Biochemist: The target is a K Homology domain-containing protein from Emiliania huxleyi.

Target sequence: PRVLKLLFPHNSCGVVMGRGGEFIRQLITATGASVRISQPSEMIVATQERVVTISGNVAAVDAAQDAIFQRM

Starting antibody Fv, with each chain numbered sequentially: VH: QVQLVQSGAEVKKPGASVKLSCKASGYTFTDYAIHWVRQAPGQSLEWLGWIRVADGDTQYSQKFQDRVTITRDTSARTSYMELSSLRSGDTAVYFCARSEDGYPPTKLDYWGKGTLVTVSS VL: DIQMTQSPDSLAVSLGERATINCKSSQSLYYSSDKKNYLAWYQQKPGQPPKVLIYWASTRFSGVPDRFSASGSGTDFTLTISSLQAADVAVYYCHQGYSSPQTFGQGTKVEIK

Computed backbone of the complex, before any changes:
């Protein structure tokens, strides 16, 4: 198992969510990875960043990471 | 200090529409989602949908997607829920509630007092 | 849709005694990425909106008395009131935020015996 944590500006987390949360749900289904976006109350206050956490087997995590970056 | 203030009770006839409001105060409105949840007399809670305030994006329960519309006015700090083609089974108290906009949502931490909608023939 | 089933439907408990409410989900609510269960508990008194008590299956919301505690993982969850007080007479609901549509249990009414 692998865990990857990505830092996103607070105001950019919508990219990972997608319209209606559709992107993040489709991402989870398509890759088998578990994907979480931290709540604003968990934000790194000093940098105004939130954590996107991806976990699963290596292939699942790599696929999820690639898909997220393609949307950026 | 977080408050969600809902509009007053409505009495409607079958076939009509109702539009309810939920005005938020005491927090950064655009950092949250507003959910709409109803409760028929003596029944459990039923989720209708939510709106992500920052971009206005919505998701609806499939049961209601043909009849419900959730919107927001960011400058007025208000969310609206419109339910069309009302029937007697729509008689319920309609709540708005907020959640933080992370994924998945963790809790509906503050709720409005609810608006009673009565649909009578 | 994830079905949430509570037991019992109604519970009568003497003042100062322990009340235990169970909630079962039709699918796991465990999220491996953060090791959290996306299950919350709400209290609702007559004429009032629900109030959140617990989120992430076991985390007490700010201001909730420590006589309220909760546990569970996956599909089986429990809310416990360690010493029932008169103010605790209410209906209690479990709620899943794991997947859309969000769903609630049917409720458990807690009353004084």

Structural biologist: Every structure here is predicted, and every verdict on binding is computed from those structures rather than measured.

Biochemist: Would VH R52->Y disrupt binding to the target?

Structural biologist: Yes, predicted binding falls below that of the starting design. In CDR-H2, R52 hydrogen bonds to the backbone of target G18, and with tyrosine the complex has no reliable pose. Arginine's long, flexible side chain may reach that backbone in a way a rigid ring cannot.

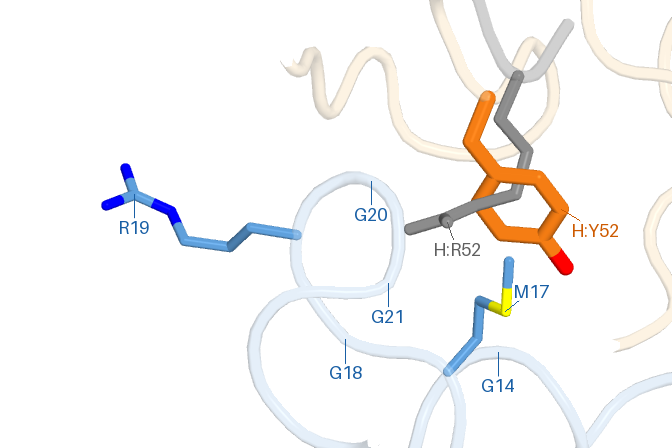
VH R52->Y near target M17, G18 and R19, with the old side chain gray, the new one orange and target residues blue. Here and below, any dashes link polar atoms that lie close in one sampled model; the text goes by what most predictions agree on, which may be fewer bonds.

Biochemist: How should VH G102->P be ranked against the running best, still the starting design?

Structural biologist: Far below it in predicted binding. The backbone of G102, in CDR-H3, hydrogen bonds to target Q39, whereas the mutant cannot be placed with confidence. Proline has no amide hydrogen and restricts the backbone, so it probably cannot reproduce glycine's local geometry.

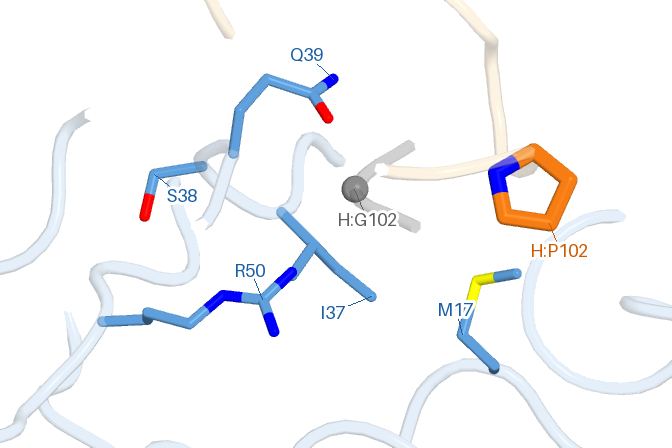
VH G102->P laid onto the earlier design's pose, near target I37, S38 and Q39.

Biochemist: True or false: VH D57->Y together with VH E100->Y makes a weaker binder.

Structural biologist: True, it is predicted to be much weaker. D57 in CDR-H2 lies against target R19 and hydrogen bonds to the G20 backbone. E100 in CDR-H3 touches target Q39, P40 and S41, bonding to both the backbone and side chain of S41. Replacing both acids with bulky rings leaves no dependable pose, though the blame cannot be divided between them.

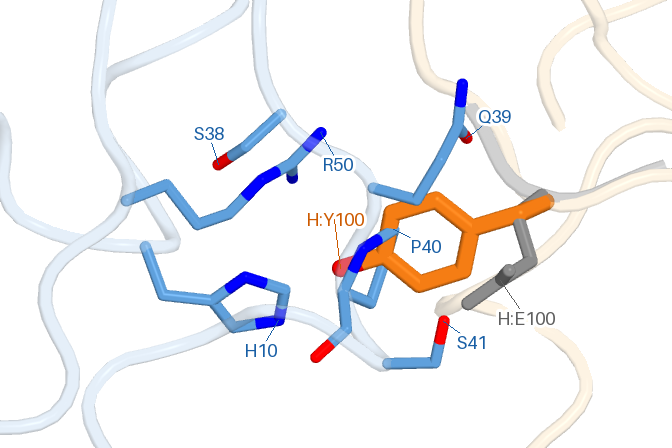
VH E100->Y laid onto the earlier design's pose, near target Q39, P40 and S41.

Biochemist: Is VL D34->Y likely to be harmful to binding?

Structural biologist: Yes, the prediction is that it is very harmful. D34 in CDR-L1 rests against target R36 and forms a salt bridge with it. Tyrosine cannot supply that negative charge, which may be why the mutant finds no convincing placement.

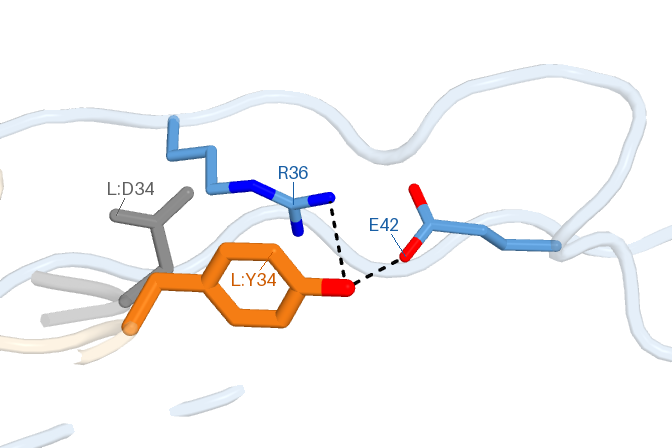
VL D34->Y with target R36 and E42.

Biochemist: Is binding enhanced by VL S33->E?

Structural biologist: No, modelled binding is diminished. S33, also in CDR-L1, sits against a target strand, touching S34 and T53 and hydrogen bonding to S34 and S55. The mutant's pose is uncertain. A longer, charged side chain plausibly fits poorly so close to the target, and the starting design remains the running best.

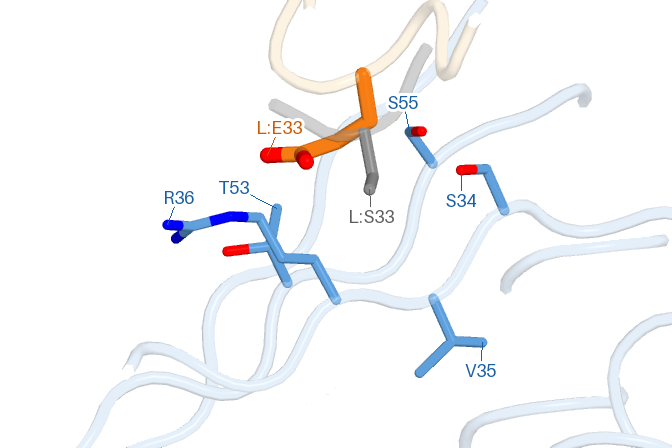
VL S33->E near target S34, T53 and S55.

Biochemist: Could VH T106->Y weaken the interaction?

Structural biologist: Unlikely; it is expected to strengthen it, and this mutant becomes the running best. Both residues at this CDR-H3 position lie against target Q39, but a ring may cover the glutamine more fully. Elsewhere, VH D31 gains contact with target P40 and VH R52 with M17, while VH E100 stops packing against target S41 and VH Y103 against I28. The benefit could therefore come partly from the interface resettling.

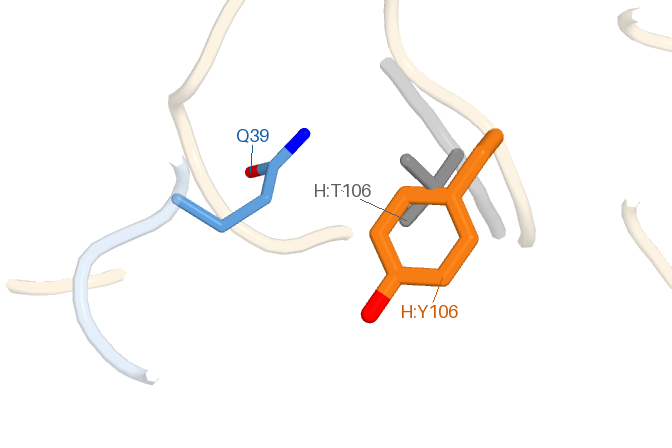
VH T106->Y beside target Q39.

Biochemist: Would VH Q59->S disrupt binding?

Structural biologist: No, predicted binding looks undisturbed. Q59 in CDR-H2 hydrogen bonds to the backbone of target G20, while serine simply rests against that glycine. The bond seems dispensable, but with no clear gain the running best keeps Q59.

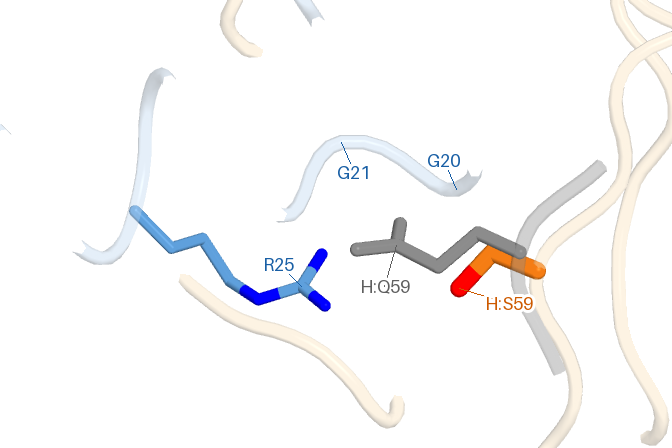
VH Q59->S near target G20, G21 and R25.

Biochemist: Where does a mutant with VH D31->G and VL P101->S rank against the running best?

Structural biologist: Below it, by prediction. D31 in CDR-H1 hydrogen bonds to target H10 and touches P40, whereas glycine only grazes P40. Neither proline nor serine at VL 101, in CDR-L3, makes a lasting target contact. The missing VH side chain is the more visible explanation, but losing the proline could also alter its loop, so the cause stays open.

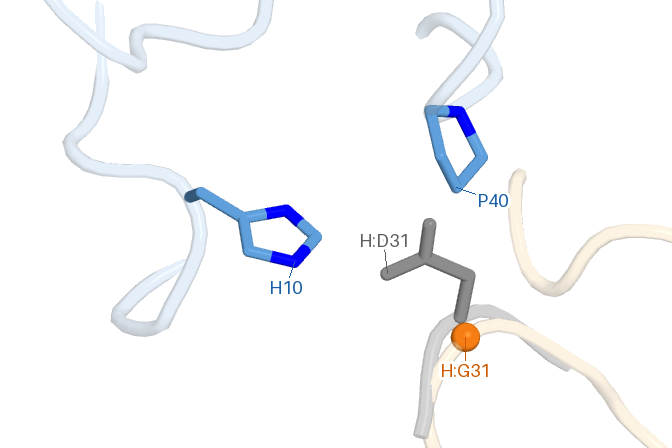
VH D31->G with target H10 and P40.

Biochemist: True or false: VH Y103->W weakens binding.

Structural biologist: True, in the model it does. Y103 in CDR-H3 nestles against target M17, I24 and I37, with a backbone-to-backbone hydrogen bond to I37. Tryptophan keeps that bond and both isoleucines but trades M17 for R25. VH R52 and Q59 also gain hydrogen bonds, to the target G18 backbone and R25 respectively, yet these do not compensate. The larger ring may suit this hydrophobic patch less well.

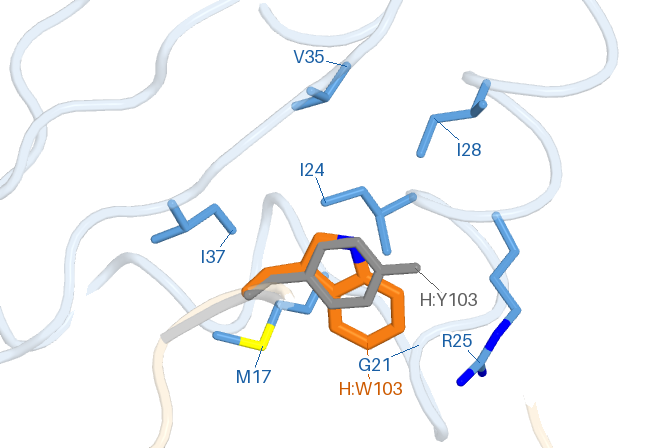
VH Y103->W among target M17, I24, R25 and I37.

Biochemist: Is VH A54->L likely to be harmful?

Structural biologist: No, it is predicted to be beneficial, and it joins VH Y106 in the running best. Alanine at this CDR-H2 position has no consistent contact with the target, while leucine reaches target H10. The longer nonpolar side chain probably fills vacant space against the histidine ring.

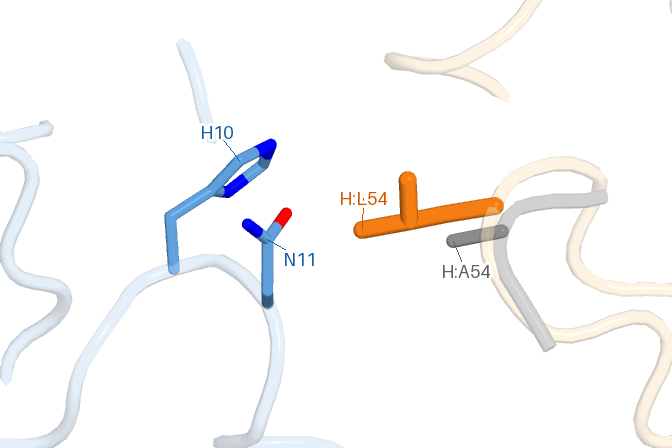
VH A54->L near target H10 and N11.

Biochemist: Does VH E100->I enhance binding?

Structural biologist: No, computed binding is greatly diminished. Glutamate lies along target Q39 and P40 and hydrogen bonds to the backbone and side chain of S41. Isoleucine's side chain can make neither bond, and no trustworthy pose emerges. This substitution stands alone, so it points to a need for glutamate's polar tip, which would also fit the earlier result for the pair containing VH E100->Y.

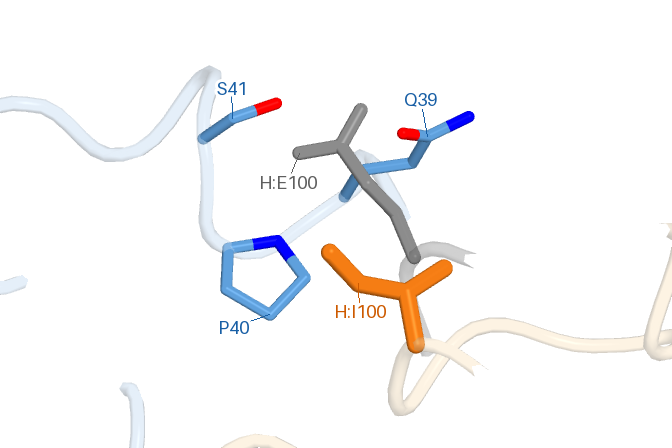
VH E100->I near target Q39, P40 and S41.

Biochemist: Could VH T58->K weaken the interaction?

Structural biologist: Yes, the prediction is weaker binding, so T58 stays. Threonine and lysine at this CDR-H2 position make the same backbone-to-backbone hydrogen bond with target G20. The contacts do not explain the drop.

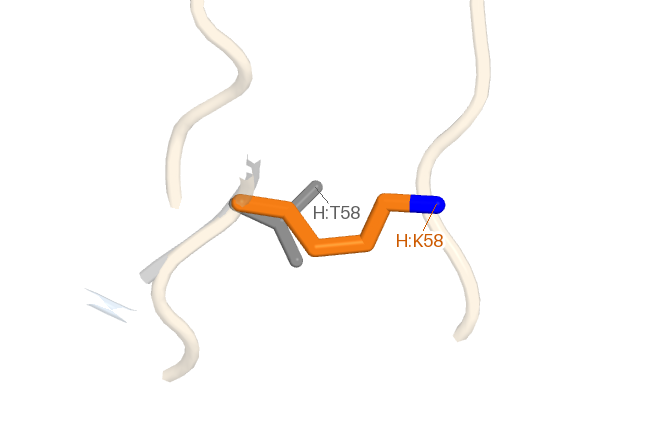
VH T58->K, with no target residue close enough to be drawn.

Biochemist: Would VH D31->Y combined with VH Y103->V disrupt binding?

Structural biologist: No, the pair enhances predicted binding and becomes the running best. In the previous best, D31 touches only target P40, whereas Y31 lies against H10, P40 and M43 and hydrogen bonds to Q48. V103 keeps target M17 and adds G21, but gives up I24, I37 and the backbone bond to I37.

The pose shifts too. Hydrogen bonds appear from the VH T30 backbone to target H10, from VH R52 to the target G18 backbone, and from VL S33 to the target V35 backbone. The VH P104 backbone loses its bond to target Q39, and VL Y31 no longer packs against target V35 and R36. The new tyrosine's broad contact is an attractive explanation, but the gain belongs to the pair.

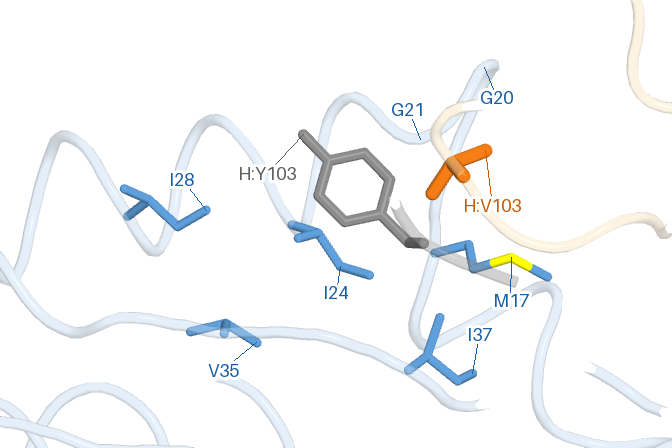
VH Y103->V near target M17, G21, I24 and I37.

Biochemist: How should VL Y98->K be ranked against the running best?

Structural biologist: Below it in modelled binding. The backbone of Y98, in CDR-L3, hydrogen bonds to target R25, while lysine holds no stable contact. Tyrosine may help position that backbone, or lysine's positive charge may be unwelcome near the arginine.

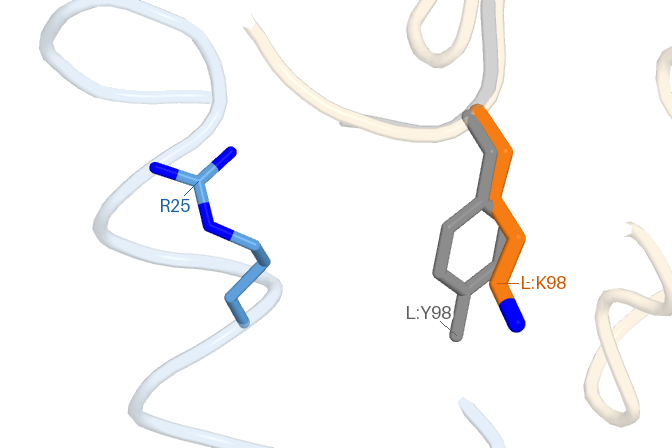
VL Y98->K with target R25.

Biochemist: True or false: VH Q59->S weakens binding in this newer background.

Structural biologist: False; predicted binding barely shifts. Here Q59 rests against target G20, and serine only brushes it. Having tolerated shortening in both backgrounds, this side chain seems to contribute little. The running best is unchanged.

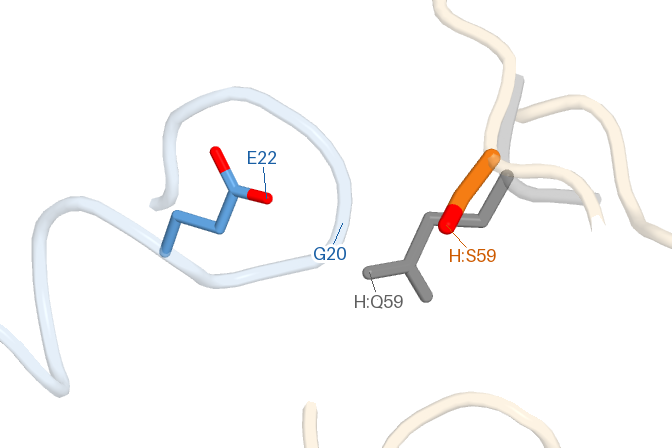
VH Q59->S near target G20 and E22.

Biochemist: Is VH Y31->S likely to be harmful?

Structural biologist: Yes, the model finds it harmful. Serine keeps the contact with target P40 but loses H10, M43 and the hydrogen bond to Q48. This isolates tyrosine's advantage over a small polar residue, probably because the ring spans the patch while its hydroxyl reaches Q48. It does not tell us whether VH V103 helps on its own.

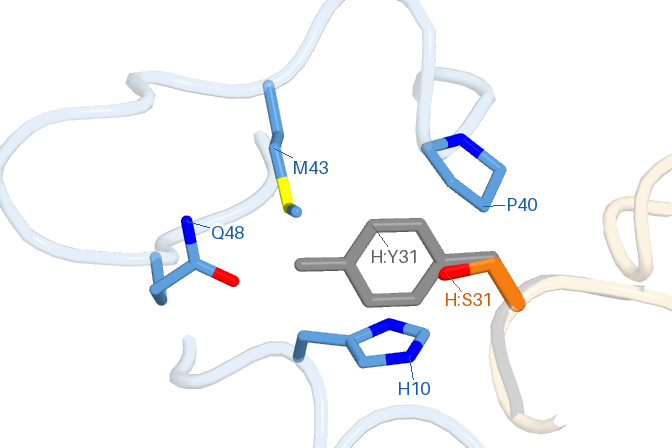
VH Y31->S near target H10, P40, M43 and Q48.

Biochemist: Which design is best overall?

Structural biologist: The one carrying VH D31->Y, A54->L, Y103->V and T106->Y, with VL unchanged. Its predicted binding is far better than the starting design's, and its interface is modelled with confidence.

Final sequences: VH: QVQLVQSGAEVKKPGASVKLSCKASGYTFTYYAIHWVRQAPGQSLEWLGWIRVLDGDTQYSQKFQDRVTITRDTSARTSYMELSSLRSGDTAVYFCARSEDGVPPYKLDYWGKGTLVTVSS VL: DIQMTQSPDSLAVSLGERATINCKSSQSLYYSSDKKNYLAWYQQKPGQPPKVLIYWASTRFSGVPDRFSASGSGTDFTLTISSLQAADVAVYYCHQGYSSPQTFGQGTKVEIK

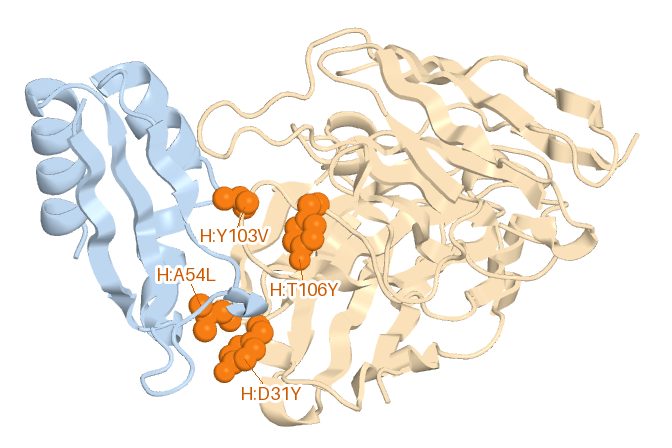
The whole final complex, with the target pale blue, the binder pale orange and side chains that differ from the start as orange spheres.

Biochemist: So what does this target want from a binder?

Structural biologist: The predictions favor larger side chains where there is target surface to cover: tyrosine at VH 31 across target H10, P40 and M43, leucine at VH 54 against H10 and N11, and tyrosine at VH 106 against Q39. Bulk is less welcome at VH 103, beside target M17, where tryptophan falls behind tyrosine and valine is accommodated alongside VH Y31.

They also favor preserving the polar anchors: glutamate at VH 100 for target S41, glycine at VH 102 for its backbone bond to Q39, and arginine at VH 52 for the backbone of G14 and G18. VH D57 against target R19 and G20 and the salt bridge from VH D101 to target R50 persist, though neither is tested alone. In VL, the predictions prefer a small serine at 33 and tyrosine at 98. VL D34 matters in the starting pose, although its salt bridge to target R36 is not among the final contacts.

VH 59 accepts glutamine or serine about equally. The changes to avoid, by these predictions, are rings or nonpolar groups in place of the charged anchors, proline at VH 102, glutamate at VL 33, lysine at VH 58 or VL 98, and shrinking the tyrosine at VH 31.